Scientist: The target is an intercellular adhesion molecule 3-like protein from Pelecaniformes, possibly a single domain of it.

Its sequence is: RPVPCRVSISPQEPTVEFGTSLLLNCTSTCRNYSQLNWEVSTTKMGTRGPGWVSLNIPNVTDWSLKIHCFGIFGAQRDISTTILRAY

The starting design, a 92-residue minibinder, is: GPKSLEELVEIALKRFFSGRAREFRDDAEARRVGEEFKEYVLRFARENDFPGADSLRVSSAVIRDGDERRLSFSFDVPEEVVYEAYPYRLRN

Folding the sequences together gives this model.
Amino acid sequence: RPVPCRVSISPQEPTVEFGTSLLLNCTSTCRNYSQLNWEVSTTKMGTRGPGWVSLNIPNVTDWSLKIHCFGIFGAQRDISTTILRAY
Amino acid sequence: GPKSLEELVEIALKRFFSGRAREFRDDAEARRVGEEFKEYVLRFARENDFPGADSLRVSSAVIRDGDERRLSFSFDVPEEVVYEAYPYRLRN
């Protein structure tokens, strides 16, 4: 009956004009995580608060970029993945 | 007293590997990856000139993406979190 903890990325299908900036957010349905973080292929920055973590992508120069957000909830983990597309 | 950057990273990595034996094929792989990852994280931390020990927090994880696994880490610094992934891959 307990609902599993989940993470989700907003927006779900991010698009951005090449060379411009985008801010993503990742939210968790649970607060009792030991980690709530982004995984990206290059150095990025963000901020965090209760149940959320943001990711700032200041100069998108990839036509597509796979981005993950993960949460660790004791022995359980959840991962949400999106592909950022530039146009 | 405050801990050095090396001590903070070692504490974080010890916690990371102590709970993740199943992420690796055997102990030798875990030790080798652990040593390589530690050196990468220390170099990254030094190159970014992070603030003093009491304000720095290192988190790391193994991320599965299909048939690939990658090591990710993050540094909590005042008002920001810096994210990076070490290009480590395991394939079947």

What does the site look like?

Colleague: It consists mostly of strands. The target presents hydrophobic W38, L55 and F70 among charged E39, R48 and K66, while its K44 and G46 pair backbone to backbone with the binder's third strand. All structures and outcomes here are computed predictions, unverified by measurement.

Scientist: The first swap is D65E. In the binder's first strand, D65 forms a salt bridge with target K66. Is this design stronger or weaker than the start?

Colleague: Weaker, by prediction, and it has no reliable pose. Glutamate keeps the charge but adds a carbon, so reach may matter here. The start remains the parent, the best design so far.

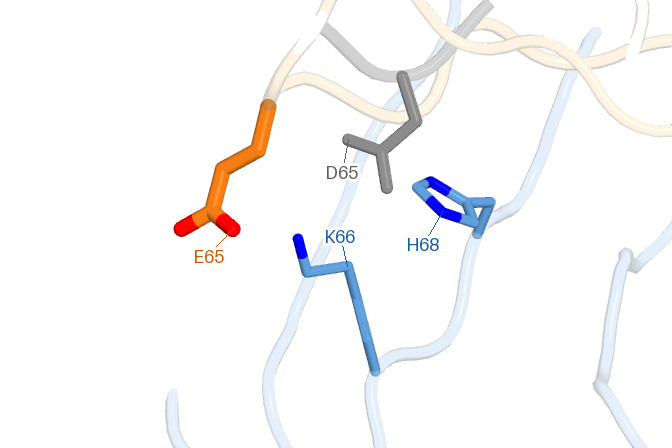
D65E is laid onto the parent's pose, with the old side chain gray, the new one orange, and target K66 and H68 blue. In every panel, a dashed line is a polar contact in that particular model; the discussion ignores those that don't recur across predictions.

Scientist: Next come S74A and Y83F. Second-strand S74 grazes target N37 and R48. Third-strand Y83 rests against target N37, W38, V40 and L55 and pairs with K44's backbone. True or false: these swaps strengthen binding.

Colleague: True, predicted binding improves, and this becomes the parent. F83 keeps the backbone pairing and sits against target N37, W38 and V53, while A74 only brushes N37. Shedding hydroxyls may make burial easier, though neither swap can take sole credit.

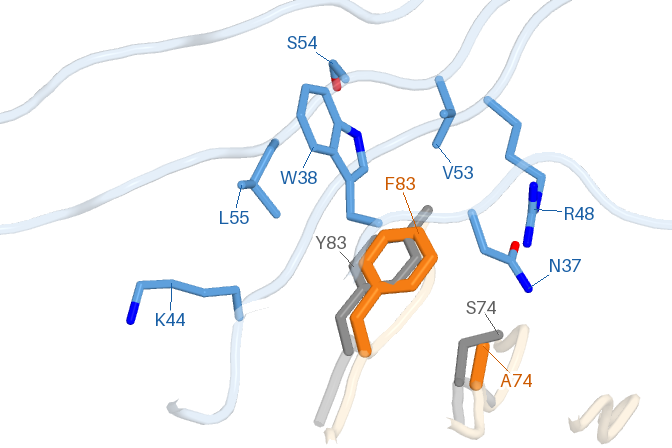
Y83F and S74A are shown with target N37, W38, K44, R48, V53 and L55.

Scientist: R20P and E79S both lie in binder loops. R20 has no lasting target contact, and E79 skims target T47. Does the pair raise, lower or preserve binding?

Colleague: It lowers predicted binding sharply, leaving no dependable pose. Such sparse contacts don't explain the loss.

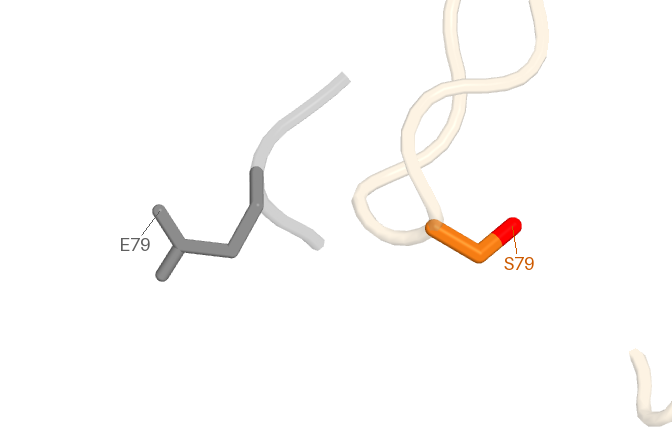
E79S is laid onto the parent's pose, with no target residue close enough to draw.

Scientist: Now R20H changes that same loop position, and F83Q replaces the ring lying against target N37, W38 and V53. What does that do to affinity?

Colleague: It greatly reduces the expected affinity, and the binder cannot be placed reliably. A polar amide probably substitutes poorly for the ring in that largely hydrophobic patch, though R20H may contribute.

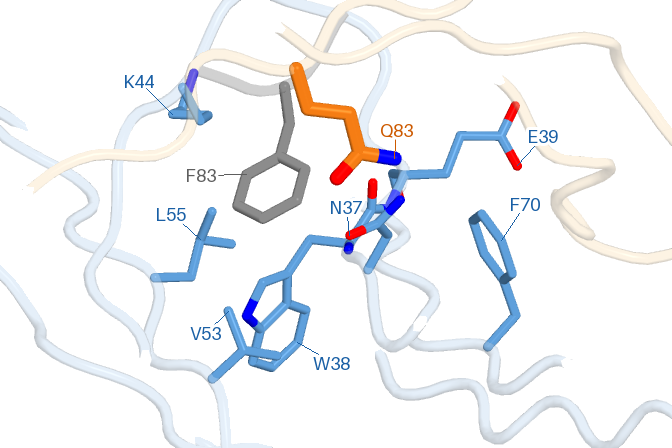
F83Q is overlaid on the parent's pose near target N37, W38, V53 and L55.

Scientist: Take E36L, S59E and E80V. The binder's E36, in the second helix, has no regular target partner. First-strand S59 touches target Q35 and hydrogen-bonds to N37, and third-strand E80 meets target M45. Is binding up, down or flat?

Colleague: Down, in the prediction. E59 keeps those contacts and adds a salt bridge to target R48, L36 stays unengaged, and V80 merely grazes target G46. Elsewhere, some contacts form, but binder E23 loses its bridge to target R77, and binder R70 its packing against target E39 and H68. The losses may outweigh the gains.

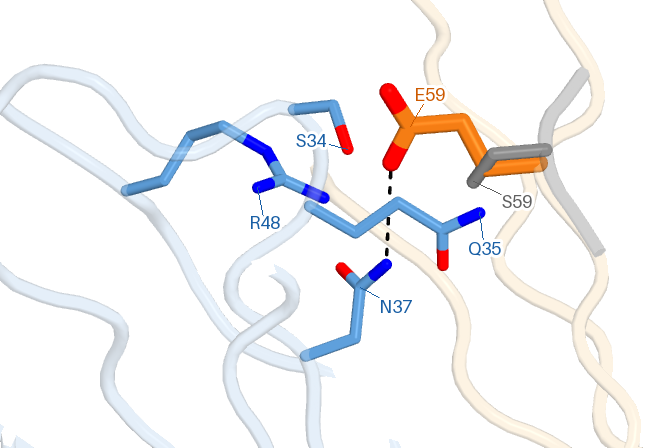
S59E is shown with target S34, Q35, N37 and R48.

Scientist: What about R20P, I63R and A85K? R20 still lacks a steady partner, first-strand I63 leans on target F70, and third-strand A85 on target E39. Is this a stronger or weaker binder?

Colleague: It is predicted to be far stronger and becomes the parent. R63 lies along target E39, F70 and I79 and forms a salt bridge with E39. K85 touches target E39, V40 and S41, while P20 makes no steady contact. Long, positive side chains plausibly suit an acid with hydrophobic neighbours, but this design doesn't separate the swaps.

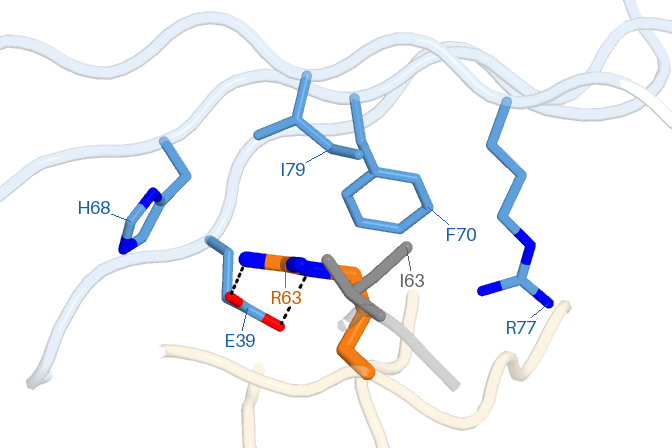
I63R is shown with target E39, H68, F70, R77 and I79.

Scientist: In the binder's first strand, A61 sits against target F70. True or false: A61W strengthens binding.

Colleague: False; modelled binding gets much weaker. W61 touches target N37, E39 and F70 and hydrogen-bonds to E39. However, binder S60 and V62 lose their backbone hydrogen bonds to target Q35 and R77, respectively. The bulky ring may wedge the strand away from the target.

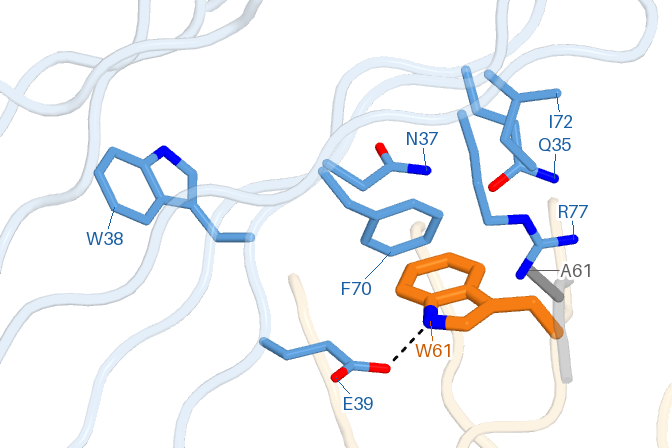
A61W is shown with target Q35, N37, E39, F70 and R77.

Scientist: Second-strand D76 lies against target R48 and forms a salt bridge with it. Does D76L raise, lower or preserve binding?

Colleague: It lowers computed binding by a wide margin. L76 still touches R48 but cannot pair with its charge, and binder V81 loses contact with that arginine too. The negative charge seems to be what counts.

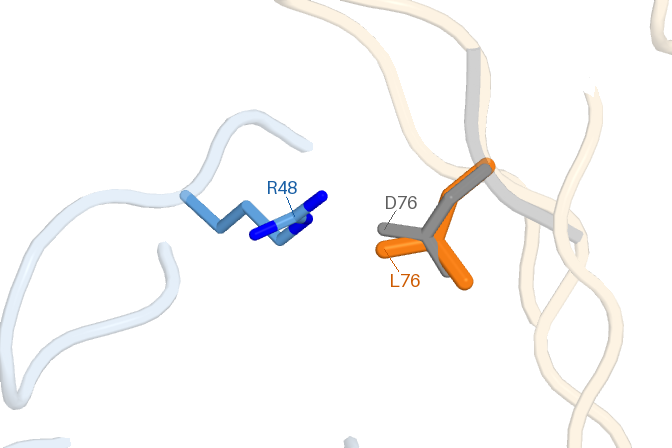
D76L is shown beside target R48.

Scientist: In this parent, F83 nestles against target N37, W38, V53 and L55, with its backbone bonded to K44. What does F83L do to affinity?

Colleague: It cuts predicted affinity severely, and no trustworthy pose emerges. Leucine is hydrophobic, but its smaller, branched shape probably cannot cover the surface that a flat ring does.

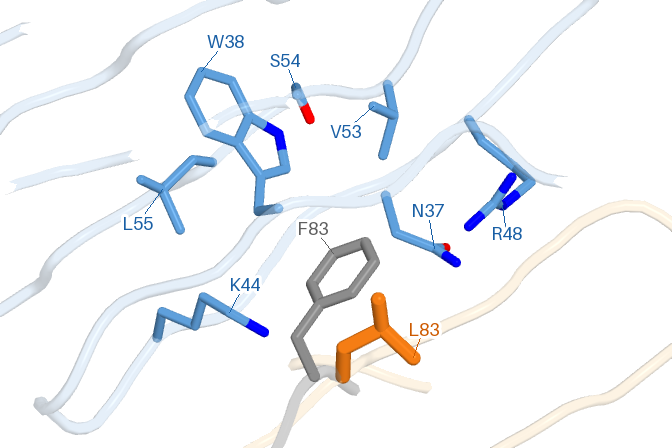
F83L is shown with target N37, W38, K44, V53 and L55.

Scientist: F83M puts a flexible chain in place of that same ring. Up, down or flat?

Colleague: Far down, by prediction, with the binder's placement uncertain. Methionine can adapt to many pockets, so this result, alongside leucine and glutamine, suggests that the patch prefers an aromatic ring.

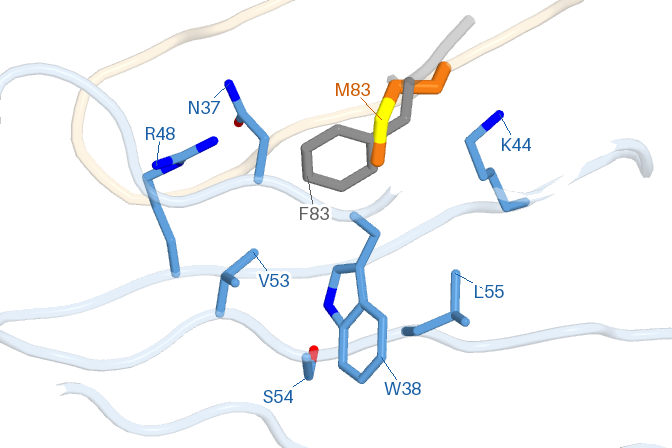
F83M is shown with target N37, W38, K44, V53 and L55.

Scientist: Consider R70P with V81R. Second-strand R70 forms a salt bridge with target E39. Third-strand V81 pairs with target G46's backbone and touches G46, T47 and R48. Stronger or weaker than the parent?

Colleague: Much weaker in the model, with no settled pose. Proline removes the charge and can disrupt a strand, while R81 would bring positive charge near target R48. Either could be responsible.

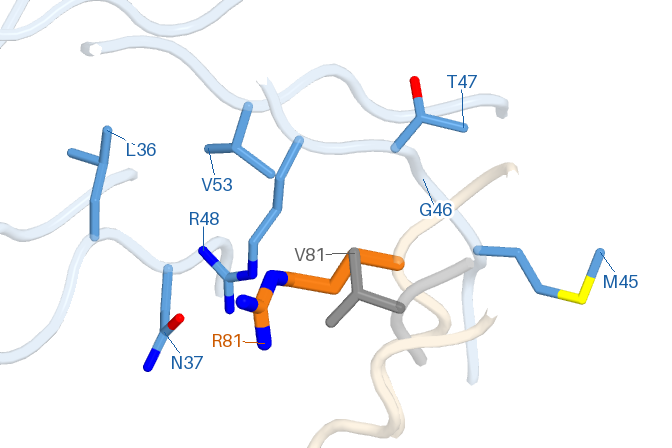
V81R is laid onto the parent's pose near target M45, G46, T47 and R48.

Scientist: Now E79S comes alone. In its loop, E79 only brushes target G46 and T47. True or false: the swap strengthens binding.

Colleague: True, binding is predicted to improve, and this is the new parent. S79 just grazes target T47, so the contacts offer little explanation. Both E79S and R20P are now carried forward despite faring badly as a pair earlier, which suggests that their effects depend on the surrounding sequence.

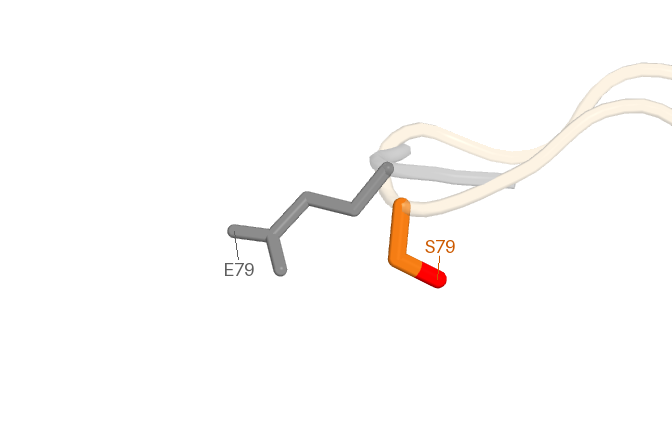
E79S is shown with no target residue near enough to draw.

Scientist: Next are A61Q and E84H. A61 touches target F70, and third-strand E84 rests against target T43 and hydrogen-bonds to it. Is binding raised, lowered or preserved?

Colleague: Roughly preserved, as modelled, so the parent stays. Q61 keeps the F70 contact and hydrogen-bonds to target R77, which loses its bond to binder V62's backbone. H84 retains the hydrogen bond to T43 without the packing. Gains and losses may cancel, and slender glutamine seems easier to accommodate than tryptophan.

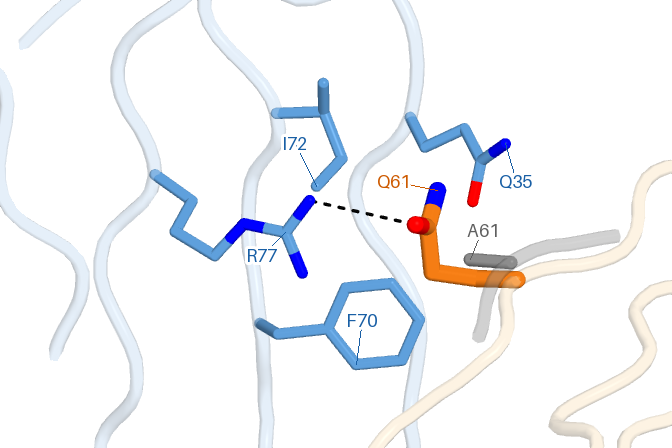
A61Q is shown with target Q35, F70, I72 and R77.

Scientist: R70N, S72A and A74F all fall in the binder's second strand. R70 bridges to target E39, S72 touches target F70, and A74 skims target N37 and R48. What happens to affinity?

Colleague: Expected affinity falls steeply, and there is no credible pose. Asparagine cannot keep the salt bridge, and phenylalanine may crowd the interface, but their effects can't be separated from that of S72A.

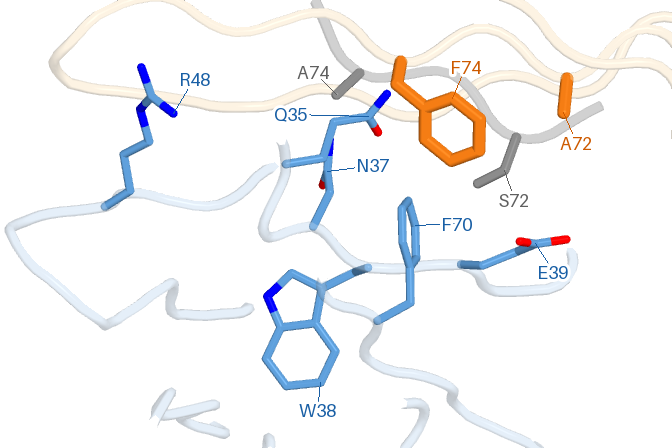
A74F and S72A are shown with target N37, E39, R48 and F70.

Scientist: Then S60Y and V81P. First-strand S60 makes a backbone hydrogen bond to target Q35, and V81 pairs with target G46. Up, down or flat?

Colleague: Predicted binding is far down, with no clear placement. Proline lacks the backbone NH used in strand pairing, so it may break the link to G46. The added bulk of Y60 could also hurt.

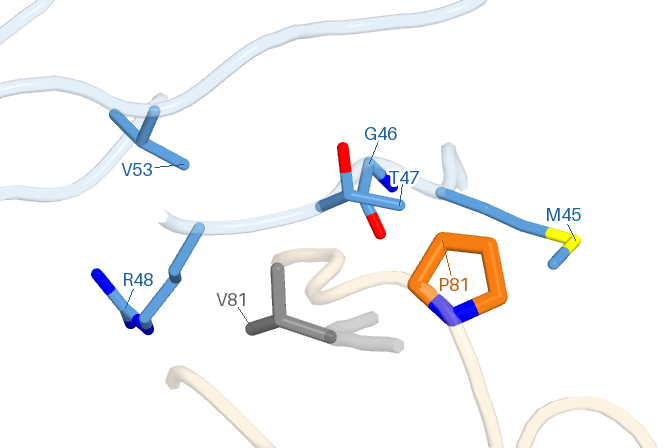
V81P is overlaid on the parent's pose near target M45, G46, T47 and R48.

Scientist: Now D65E comes with K85V. D65 bridges to target K66 and hydrogen-bonds to H68, while K85 lies against target E39, V40 and S41. Is the design stronger or weaker?

Colleague: Far weaker, by prediction, and its pose is unresolved. D65E is already unfavorable alone in the starting design, and valine may add to the damage by giving up lysine's reach and charge near E39.

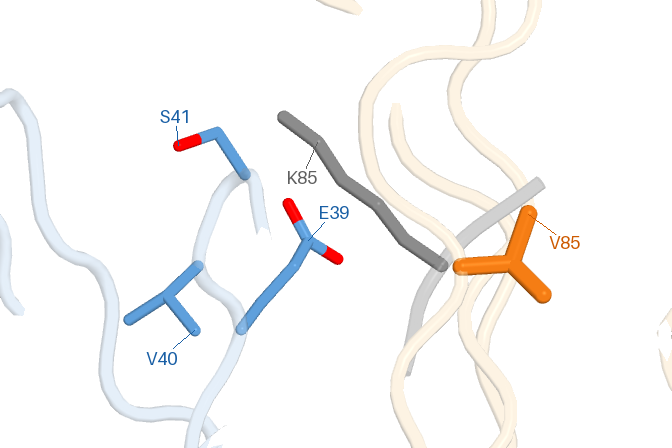
K85V is laid onto the parent's pose beside target E39, V40 and S41.

Scientist: The binder's R63 touches target E39, F70 and I79, with a salt bridge to E39. True or false: R63H strengthens binding.

Colleague: False; computed binding gets weaker. H63 still meets target E39 and I79 but loses the salt bridge and the F70 contact. Histidine is shorter and mostly neutral, so arginine's length and charge probably both help.

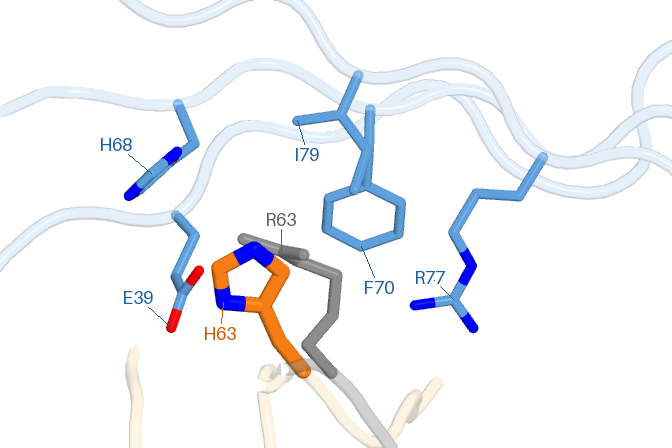
R63H is shown with target E39, H68, F70, R77 and I79.

Scientist: R70H and A74H replace the second-strand arginine paired with target E39 and the alanine grazing target N37 and R48. Do they raise, lower or preserve binding?

Colleague: They lower it greatly in the prediction, leaving no reliable arrangement. Charge loss at binder position 70 again coincides with added bulk at 74, so either or both may be the cause.

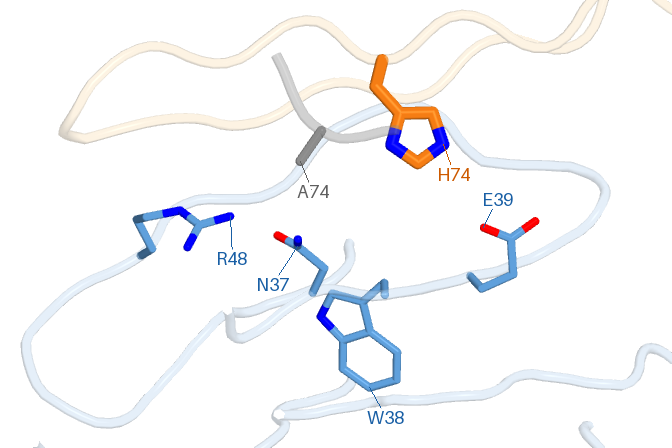
A74H is shown with target N37, W38, E39 and R48.

Scientist: R63I and R70I replace the arginines bridging to target E39, with R63 also touching target F70 and I79. What does that do to affinity?

Colleague: It reduces modelled affinity drastically, and no convincing pose remains. Earlier parents hold a pose with I63 while R70 is present, so losing R70 as well may leave target E39 without enough countercharge.

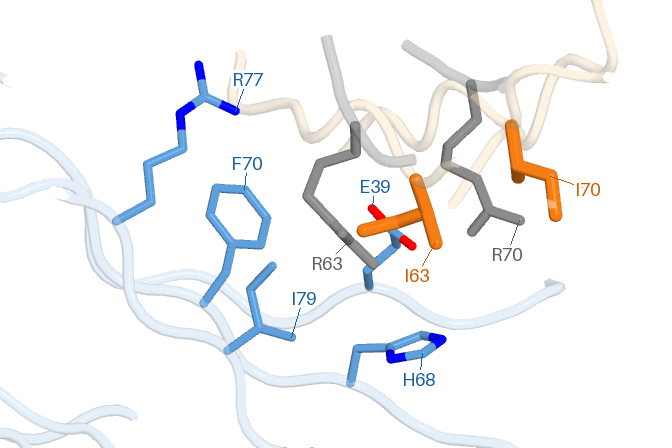
R63I and R70I are laid onto the parent's pose near target E39, H68, F70 and I79.

Scientist: Which design is best overall?

Colleague: The one carrying R20P, I63R, S74A, E79S, Y83F and A85K, which is predicted to bind far better than the start, with a confidently modelled interface.

Its sequence is: GPKSLEELVEIALKRFFSGPAREFRDDAEARRVGEEFKEYVLRFARENDFPGADSLRVSSAVRRDGDERRLSFAFDVPSEVVFEKYPYRLRN

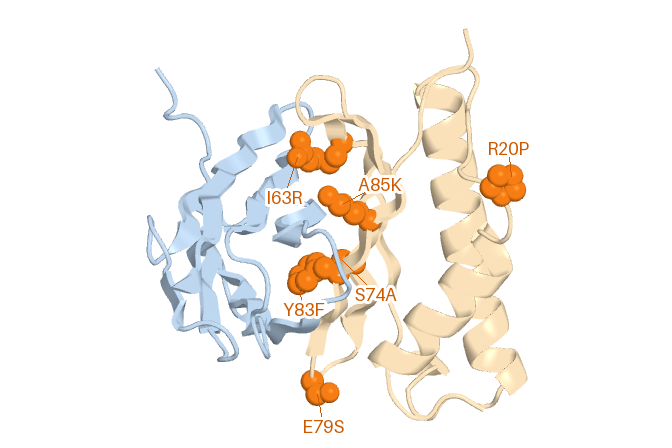
The whole final complex shows the target in pale blue and the binder in pale orange, with side chains that differ from the start as orange spheres.

Scientist: So what does this target want from a binder?

Colleague: The predictions favor a third strand that pairs with target K44 and G46, with valine at binder position 81 and phenylalanine at 83 against target W38, V53 and L55. They also favor matched charges: binder R63 and R70 around target E39, with K85 nearby, binder D76 against target R48, and the short D65 against target K66. Serine is preferred to glutamate at binder position 79 in the final context, for unclear reasons.

They disfavor glutamine, leucine or methionine at binder position 83, tryptophan at 61, a longer acid at 65, and loss of the salt bridges. Strand prolines and large rings at binder position 74 also look risky, although that evidence comes only from combined swaps. Added contacts appear to be worth little when they displace existing backbone bonds or charge pairs.